Side-chain changes in an antibody Fv modelled against an Sm domain-containing protein

An arginine on a strand of the target stood out in the modelled site, where it met three loops of the starting antibody. The target was an Sm domain-containing protein from unclassified Candidatus Bathyarchaeota, and the binder was an Fv with a heavy chain (HC) and a light chain (LC). All structures and binding outcomes described here were computed predictions, not measurements.

Target sequence: MLRLAAVAGRRFFEELGQLINKTVQVEDSEGKVLEGVLLGYDANSMSICLGDVKGEKGTKVHRVFVYGSTIARISASERPFNLEGLAERLERVFPNMVRLYADAGIIVVMDKIRVNESGIVEGSGPAADRVRDIYERFISETA

Starting design: VH: QVQLVQSGAEVKKPGASVKVSCKAFGYTFTKGYIHWVRQAPGQGLEWVGWINADSGETNYAQKFQGRVTMTRDTSISTAYMELSRLRSDDTAVYYCARHLKKQLLLEIWGQGTMVTVSS VL: DIQMTQSPSSVSASVGDRVTIACRASESVNIYVNWYQQRPGKAPQLLIYAADLVKSGVPSRFSGSGSGTDFTLTINSLQPEDFATYYCQQDATSTYTFGGGTKLEIK

Predicted starting complex, target first:
């Protein structure tokens, strides 16, 4: 039980940390929703700092600090794509045939199949179909 | 933030050995490979070999087989290249460079270490 | 070990010119050729990887092409900062190898 709780706590902050510099939506305990860029959080209080928050009539608020005690939920407006995780899945099926180009946001499989966060962008045939199946499962597991 | 810092210049006589160090900062040392690349004065880049910082596995260019030994110490995030039986044509700047596992690109380079071999 | 033969060994050119540098592998390296720029007294810097992918932050005037054994680096509309030495390098196998280099000099 303690080991499971420690793993769960580590995963929670890993997921939250991946949202740093991403657009999120924050709902407070009264149901009000703020949308802005997550700049940081305090793990003790769960308070957060948002940047470029949409204000009334389209104005932008530079910084909003939201106290953790008032937060009901935090939702991501976009998912950070785990390209490394997908590459690991593909490696198990295509050993020594997977290259990760993180800067370009692509994976090359069997020297000719190119995959990004949107799926297969180059390549066809049975191997590409298998890559597509792995991608689809990966997406559904992380949805 | 990510950087490789190499040991200082060395002057050696023919027949001696030299050991150059490469200390890694700003990333998990065992997630990458350290490569060694040398450049004689006025000449091109020449790949010497790599070491897997996690496993210690090595691979050397054929030209250096039998004369080069690459090691690492994971407790201090440092890789080493030792070249033995030095000769005057081993005079070069020796660079270390890193890639992460599966990424294969030498994106981070050390500042280089000048090794001069002269009688 | 795969040998990489680079040509020409030097090029004299003016600002605004288009320059093409060739690299030939002794056996097929698929798309796995990288291009580096090296300024005097500095470590090499990666420009192009996987034959035609441009590293983030590299100006769009740099481009790469090729597959198999024949590869090119093209610099459109040379700028003063582009006068340096350029190297191709293969990572198709576990034994990386570099081309001999091409020195790009101002005319």
């Amino acid at each position: 039980m303690l080991r499971l709780a420690a793993v769960a706590g580590r995963r929670f902050f890993e997921e939250l940390g991946q949202l740093i510099n991403k657009t999120v939506q924050v709902e407070d305990s009264e149901g009000k929703v703020l949308e802005g860029v997550l700049l940081g959080y305090d793990a003790n209080s769960m308070s957060i700092c948002l940047g470029d928050v949409k204000g009334e009539k389209g104005t932008k608020v530079h910084r909003v600090f939201v106290y953790g005690s008032t937060i009901a939920r935090i939702s991501a407006s976009e998912r950070p794509f785990n390209l490394e995780g997908l590459a690991e899945r593909l490696e198990r099926v295509f050993p020594n045939m997977v290259r990760l180009y993180a800067d370009a946001g692509i994976i090359v499989v069997m020297d000719k199949i190119r995959v990004n966060e949107s799926g297969i962008v180059e390549g066809s045939g049975p191997a590409a179909d298998r890559v597509r199946d792995i991608y689809e499962r990966f997406i559904s597991e992380t949805a | 933030q990510v950087q490789l810092v190499q040991s200082g210049a060395e002057v050696k006589k023919p027949g001696a050995s030299v050991k150059v160090s490469c200390k890694a900062f700003g990333y998990t040392f065992t997630k990458g490979y350290i490569h060694w690349v040398r450049q004689a004065p006025g000449q091109g880049l020449e790949w010497v070999g790599w070491i897997n910082a996690d496993s210690g596995e090595t691979n050397y260019a054929q030209k250096f087989q039998g004369r080069v030994t690459m090691t690492r110490d994971t407790s201090i995030s440092t890789a080493y290249m030792e070249l033995s039986r030095l000769r005057s044509d081993d005079t070069a700047v020796y660079y270390c460079a890193r890639h992460l596992k599966k990424q294969l690109l030498l994106e981070i380079w050390g500042q280089g270490t000048m090794v001069t071999v002269s009688s | 070990d795969i040998q990489m033969t680079q040509s020409p060994s030097s090029v004299s050119a003016s600002v605004g010119d288009r320059v093409t540098i060739a690299c030939r592998a002794s056996e097929s390296v698929n798309i796995y050729v990288n291009w580096y720029q090296q300024r005097p007294g500095k470590a090499p810097q990666l420009l192009i990887y996987a034959a035609d992918l441009v590293k983030s932050g590299v100006p769009s005037r740099f481009s790469g092409s090729g597959s198999g054994t024949d590869f090119t680096l093209t610099i459109n509309s040379l700028q003063p900062e582009d006068f340096a030495t350029y190297y191709c390098q293969q990572d198709a196998t576990s034994t990386y190898t570099f081309g001999g280099g091409t020195k790009l000099e101002i005319k």

Binder residues carry the prefix HC or LC, and numbering is sequential along each chain rather than by an antibody scheme. At the start, target R99 lay against HC L104 and LC Y32 and formed a salt bridge with LC D91. Nearby, target Y101 was surrounded by HC L105, LC Y49 and LC A50. Each round altered the best design so far, called the parent, and was compared with it.

Round 1. LC I31F in CDR-L1 and LC D52E in CDR-L2 were made together, and the variant outperformed the parent in silico. Both original residues had only grazed target R114. The phenylalanine now rested against target loop residue D111, and the glutamate, one carbon longer than aspartate, formed a salt bridge with target R114. LC L53 lost its packing on target I106. Either new contact could have supplied the gain, and both changes were carried forward.

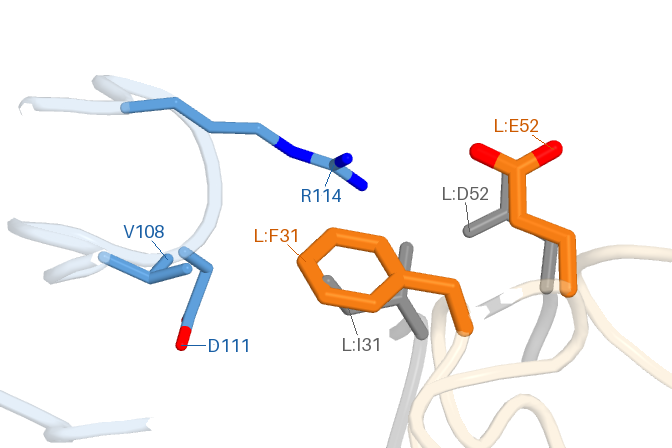
LC I31F and LC D52E, with old side chains in gray, new ones in orange, and target V108, D111 and R114 in blue. Each close-up shows one of several predicted models, with close polar atoms joined by dashes; the text goes by what most predictions agree on, which may be fewer bonds.

Round 2. LC Y32A, in CDR-L1, was expected to give a far weaker binder. The tyrosine had lain against target R99 and D111 and hydrogen-bonded to the latter. The alanine variant could not be placed on the target with confidence, so its contacts were unknown, although a methyl group was presumably too short to replace the lost ones. The parent was kept.

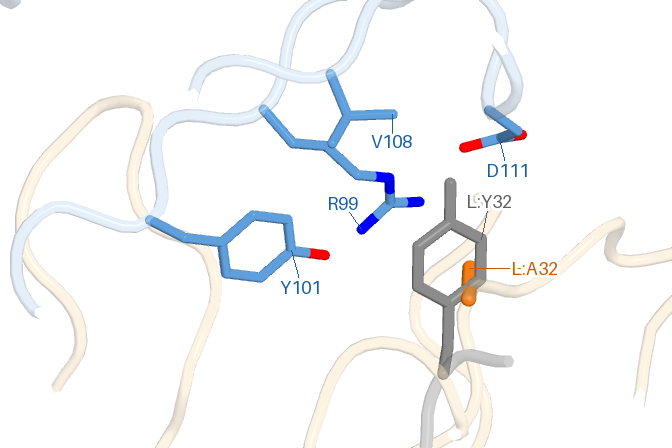
LC Y32A with target R99, Y101, V108 and D111.

Round 3. With HC K102L in CDR-H3, the design outperformed its parent in silico. The lysine had packed against target E91, whereas leucine covered A87, E88 and E91 along the same target helix. The main-chain hydrogen bond to target L100 persisted. Although this patch was acidic, the lysine had formed no salt bridge there, and a branched nonpolar side chain probably fitted better against the alanine and the carbon stems of the glutamates. The leucine was adopted.

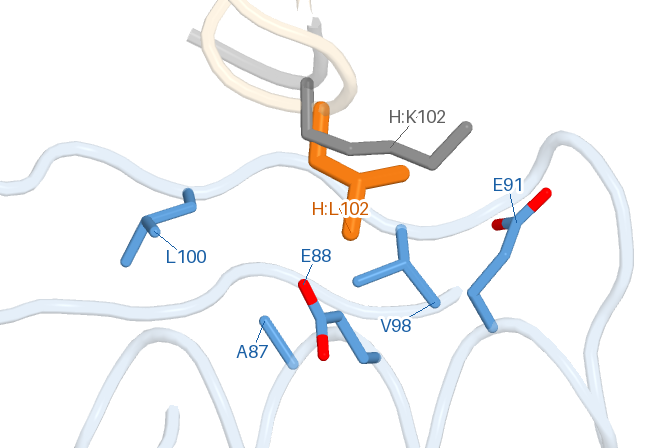
HC K102L beside target A87, E88, E91, V98 and L100.

Round 4. LC Y32K yielded what was expected to be a stronger binder. A salt bridge to target D111 replaced the tyrosine's hydrogen bond, and the lysine still lay along target R99 despite their shared positive charge. LC F31 gained contacts with target R99 and Y101, as did LC Y49 with target D103. The ion pair and the added packing apparently outweighed any repulsion, and this variant became the parent.

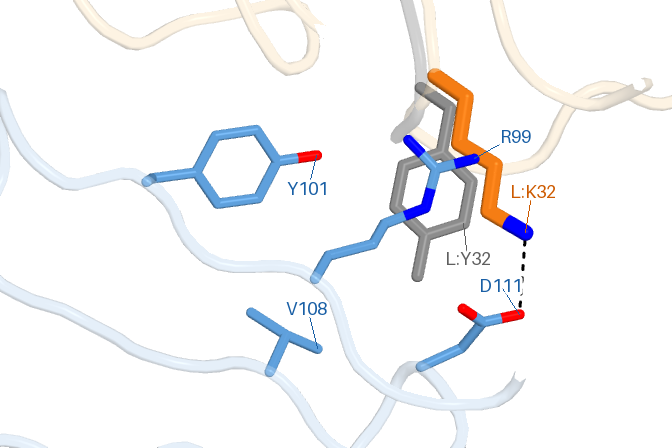
LC Y32K near target R99, Y101, V108 and D111.

Round 5. The CDR-H3 change HC Q103Y underperformed in silico. Glutamine had rested on target L100 alone. Tyrosine kept that contact, reached target A102 and E84, and hydrogen-bonded to the glutamate. These additions did not explain the decline, but LC Y49 lost its contact with target D103, which suggested that accommodating the ring had a cost elsewhere. The glutamine stayed.

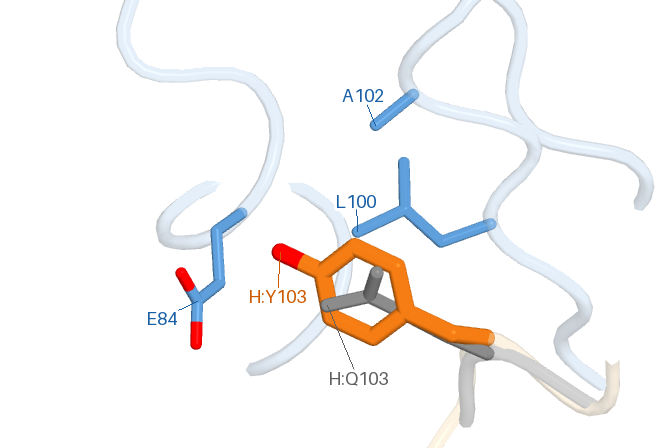
HC Q103Y with target E84, L100 and A102, the old binder superimposed on the new pose.

Round 6. HC Y33F removed a hydroxyl group from CDR-H1, and the result outperformed the parent in silico. Neither ring made a steady contact with the target, so the contacts offered no explanation. An indirect effect on the binder's own loops was possible but not shown. The change was carried forward.

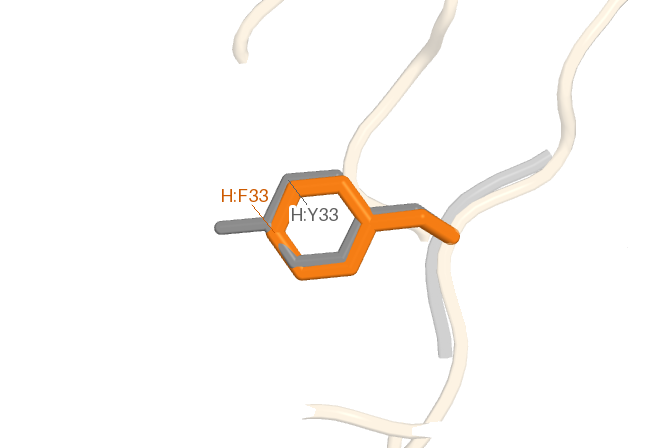
HC Y33F, with no target residue near enough to be drawn.

Round 7. HC K31D in CDR-H1 was paired with the framework change LC Y49F, and a weaker binder was expected. In the parent, HC K31 formed a salt bridge with target E84, but aspartate, which shares that glutamate's charge, found no stable partner. Phenylalanine preserved the packing against target Y101, D103 and A104 while giving up the tyrosine's hydrogen bonds to target D103 and the A104 backbone. Both changes removed polar contacts, and their costs could not be separated. Neither was kept.

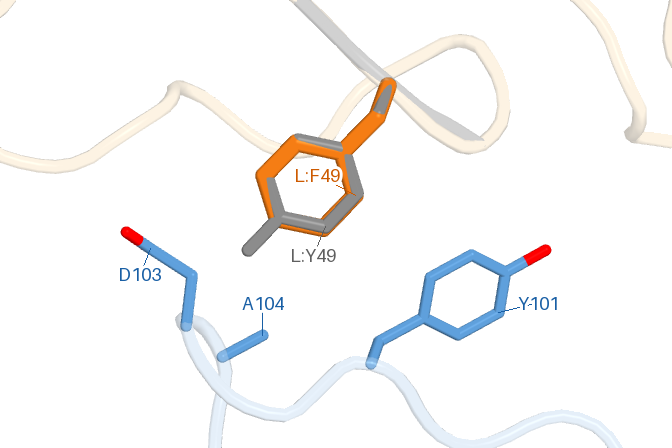
LC Y49F with target Y101, D103 and A104, the old binder overlaid on the new pose.

Round 8. LC L53F, in CDR-L2, performed about as well as the parent in silico. Leucine had only brushed target A104 and I106, and the larger ring settled against both. The added nonpolar contact brought no evident benefit, suggesting that this position contributed little. The leucine was retained.

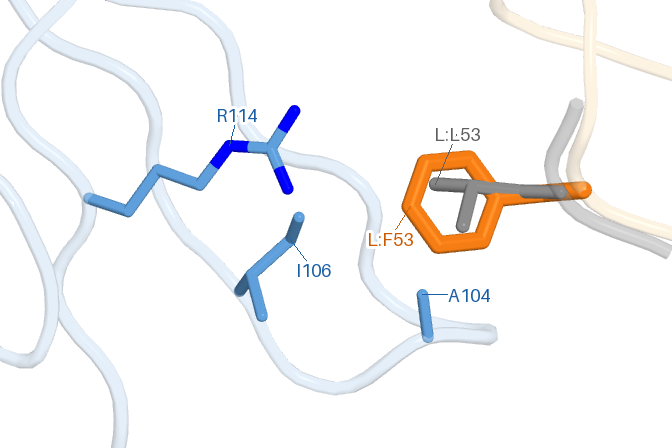
LC L53F next to target A104, I106 and R114.

Round 9. LC K32G underperformed by a wide margin in silico. Without a side chain, the position lost its salt bridge to target D111 and scarcely reached target R99. The bridge between HC K31 and target E84 also disappeared. Together with the alanine result, this implied that the position needed a side chain long enough to engage both target R99 and D111, and glycine may also have loosened the loop. The change was discarded.

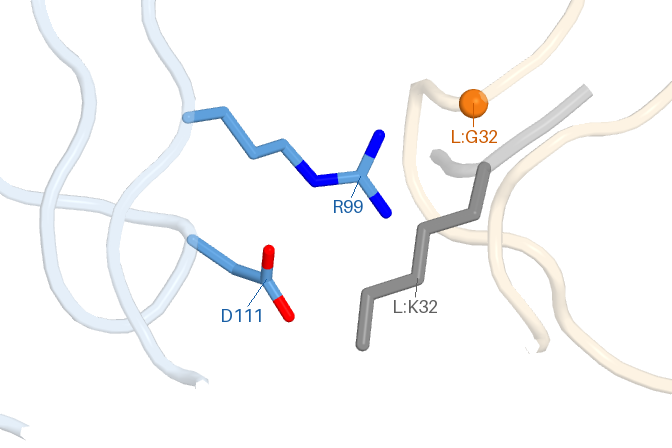
LC K32G with target R99 and D111.

Round 10. The HC Q103W variant was expected to be a much weaker binder. Tryptophan added a contact with target A102 to the existing one with target L100, while HC K31 lost its salt bridge to target E84. As with tyrosine, a ring at this position gained contact locally while another was lost elsewhere. The larger ring fared worse, consistent with limited room for bulk, and the parent stood.

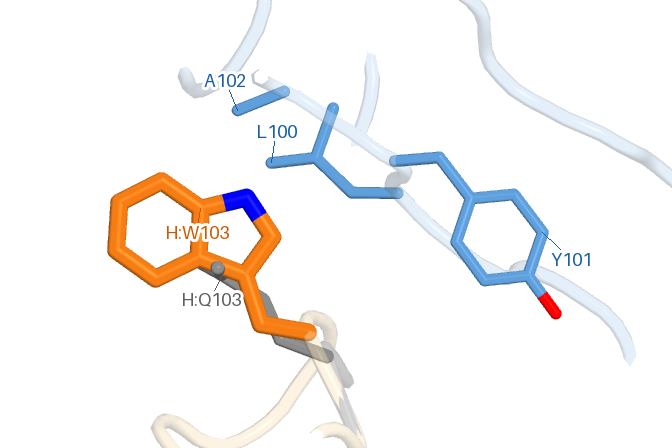
HC Q103W with target L100, Y101 and A102, the old binder aligned to the new pose.

Round 11. After the change LC Y49N, the design strongly underperformed in silico. Tyrosine had spanned target Y101, D103 and A104 and hydrogen-bonded to the last two. Asparagine reached only target Y101, and a new contact between that residue and LC L53 did not compensate. A short polar side chain seemed unable to replace a ring that provided a broad surface and held a hydroxyl within reach of its partners. The tyrosine remained.

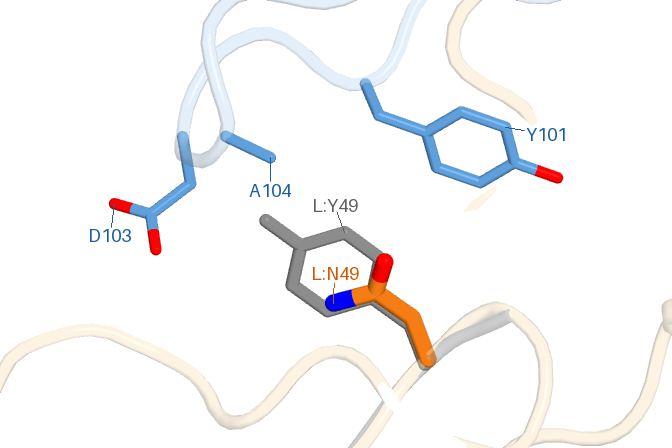
LC Y49N beside target Y101, D103 and A104.

Round 12. LC K32Y restored the starting residue and was expected to make the design a weaker binder. Tyrosine again packed against target R99 and D111, with a hydrogen bond in place of the salt bridge. The LC A92 backbone gained a hydrogen bond to target R99, but LC F31 no longer packed against target R99 or Y101, and HC K31 lost its bridge to target E84. This mirrored round 4 and suggested that lysine helped both through its charge and by leaving room for the neighbouring phenylalanine. Lysine was kept.

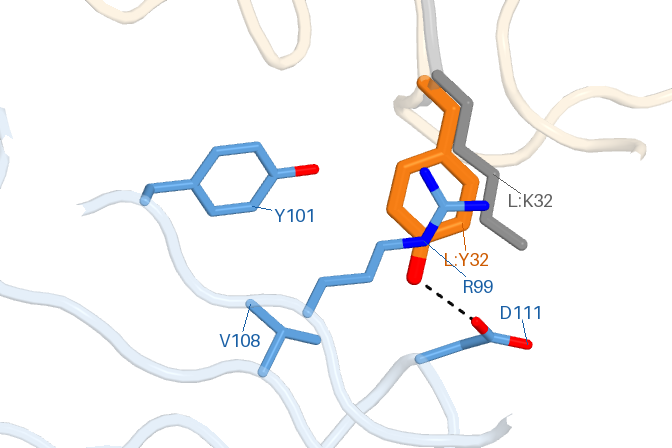
LC K32Y with target R99, Y101, V108 and D111.

Round 13. Two CDR-H3 changes, HC L102V and HC L105S, together underperformed severely in silico. Valine kept the main-chain hydrogen bond and packed against target E91 and L100, but fell short of target A87 and E88. Serine lost the leucine's contact with target Y101. LC L53 picked up target Y101 and A104, while LC Y49 and LC S56 each lost a hydrogen bond to target D103. Reduced nonpolar coverage was a likely cause, although the share of each change was unknown. Both were dropped.

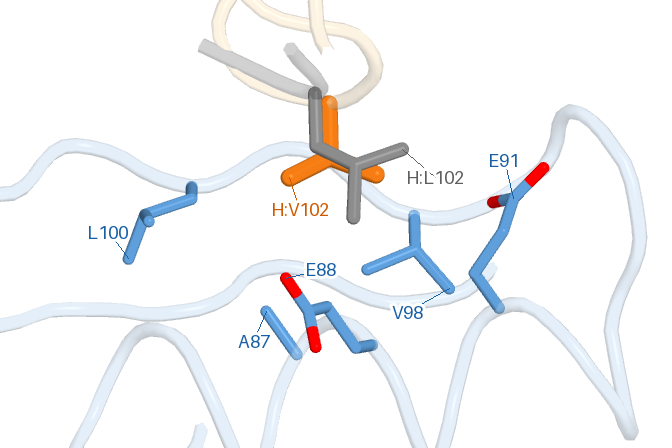
HC L102V near target A87, E88, E91, V98 and L100.

Round 14. Combining LC K32Y with LC A92G in CDR-L3 gave a design expected to be a weaker binder. Alanine and glycine alike made only marginal contact with target R99. As in round 12, the salt bridges to target D111 and E84 were lost, along with the packing of LC F31 on target R99 and Y101. The tyrosine could therefore account for the decline, with no sign of rescue by glycine. The parent was unchanged.

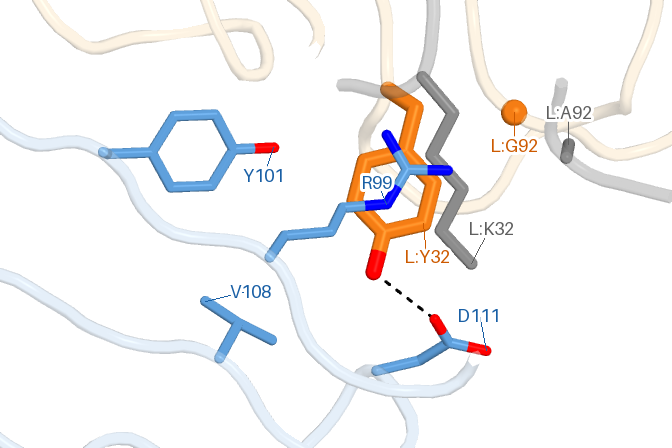
LC K32Y and LC A92G with target R99, Y101, V108 and D111.

Round 15. LC S56R, in CDR-L2, left the design roughly level with the parent in silico. The backbone hydrogen bond to target D103 survived, and a salt bridge replaced the serine's side-chain hydrogen bond to it. However, LC Y49 lost its own hydrogen bond to that aspartate, so gain and loss may have cancelled. Serine was retained.

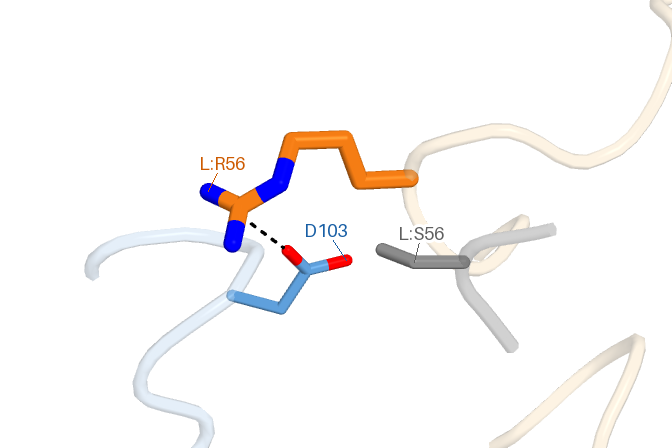
LC S56R and target D103.

Round 16. HC L105E, in CDR-H3, underperformed in silico. Leucine had lain against target Y101, which glutamate hardly touched, although LC L53 gained contact with that ring. HC E107 came close to the like-charged target D103, and LC Y49 lost its hydrogen bond there. Packing also lapsed between HC L102 and target E88, and between LC F31 and target R99. A carboxylate appeared to be a poor partner for this aromatic surface, and the change was not kept.

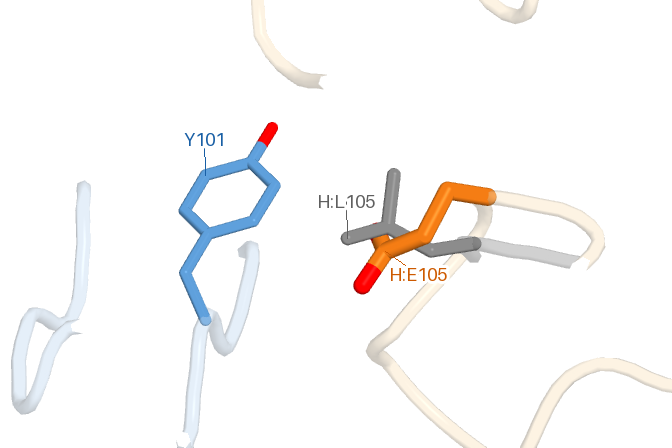
HC L105E beside target Y101.

The best design was the one obtained in round 6, carrying HC Y33F, HC K102L, LC I31F, LC Y32K and LC D52E. It was expected to be a far stronger binder than the starting Fv, and its interface was predicted with confidence.

Final design: VH: QVQLVQSGAEVKKPGASVKVSCKAFGYTFTKGFIHWVRQAPGQGLEWVGWINADSGETNYAQKFQGRVTMTRDTSISTAYMELSRLRSDDTAVYYCARHLKLQLLLEIWGQGTMVTVSS VL: DIQMTQSPSSVSASVGDRVTIACRASESVNFKVNWYQQRPGKAPQLLIYAAELVKSGVPSRFSGSGSGTDFTLTINSLQPEDFATYYCQQDATSTYTFGGGTKLEIK

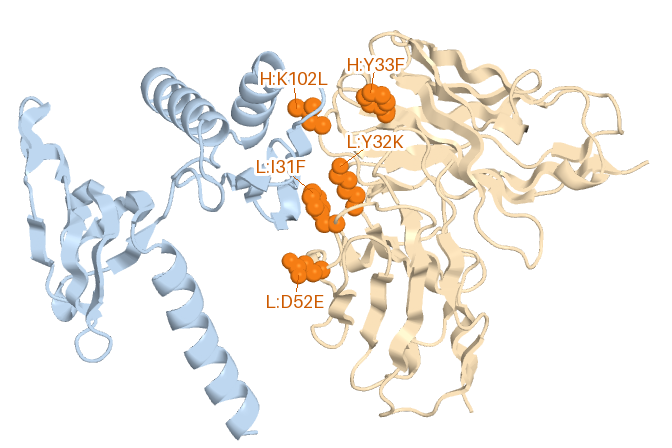
The whole final complex, with the target in pale blue, the binder in pale orange and side chains that differ from the start as orange spheres.

The predictions favored a binder that enclosed target R99 and Y101 and paired the surrounding acidic residues with lysines. Around target R99, this meant an acid at LC 91, leucine at HC 104 and a long side chain at LC 32, preferably a lysine reaching target D111. Phenylalanine at LC 31 covered target R99, Y101, V108 and D111, although it was never tested apart from LC E52, whose salt bridge was not among the final contacts. Around target Y101, the preferred residues were leucine at HC 105 and tyrosine at LC 49. Leucine at HC 102 suited the target helix while keeping the main-chain bond to target L100. HC K31 paired with target E84, and LC K55 and LC S56 engaged target D103.

The predictions disfavored very small residues at LC 32, a short polar residue at LC 49, an acid at HC 105 and large aromatics in place of HC Q103. The paired changes that shortened HC L102 and HC L105, or removed the polar contacts of HC K31 and LC Y49, were also unfavorable. Extra bulk at LC 53 and extra charge at LC 56 brought no predicted gain, so a new contact was best judged alongside its effect on the rest of the interface.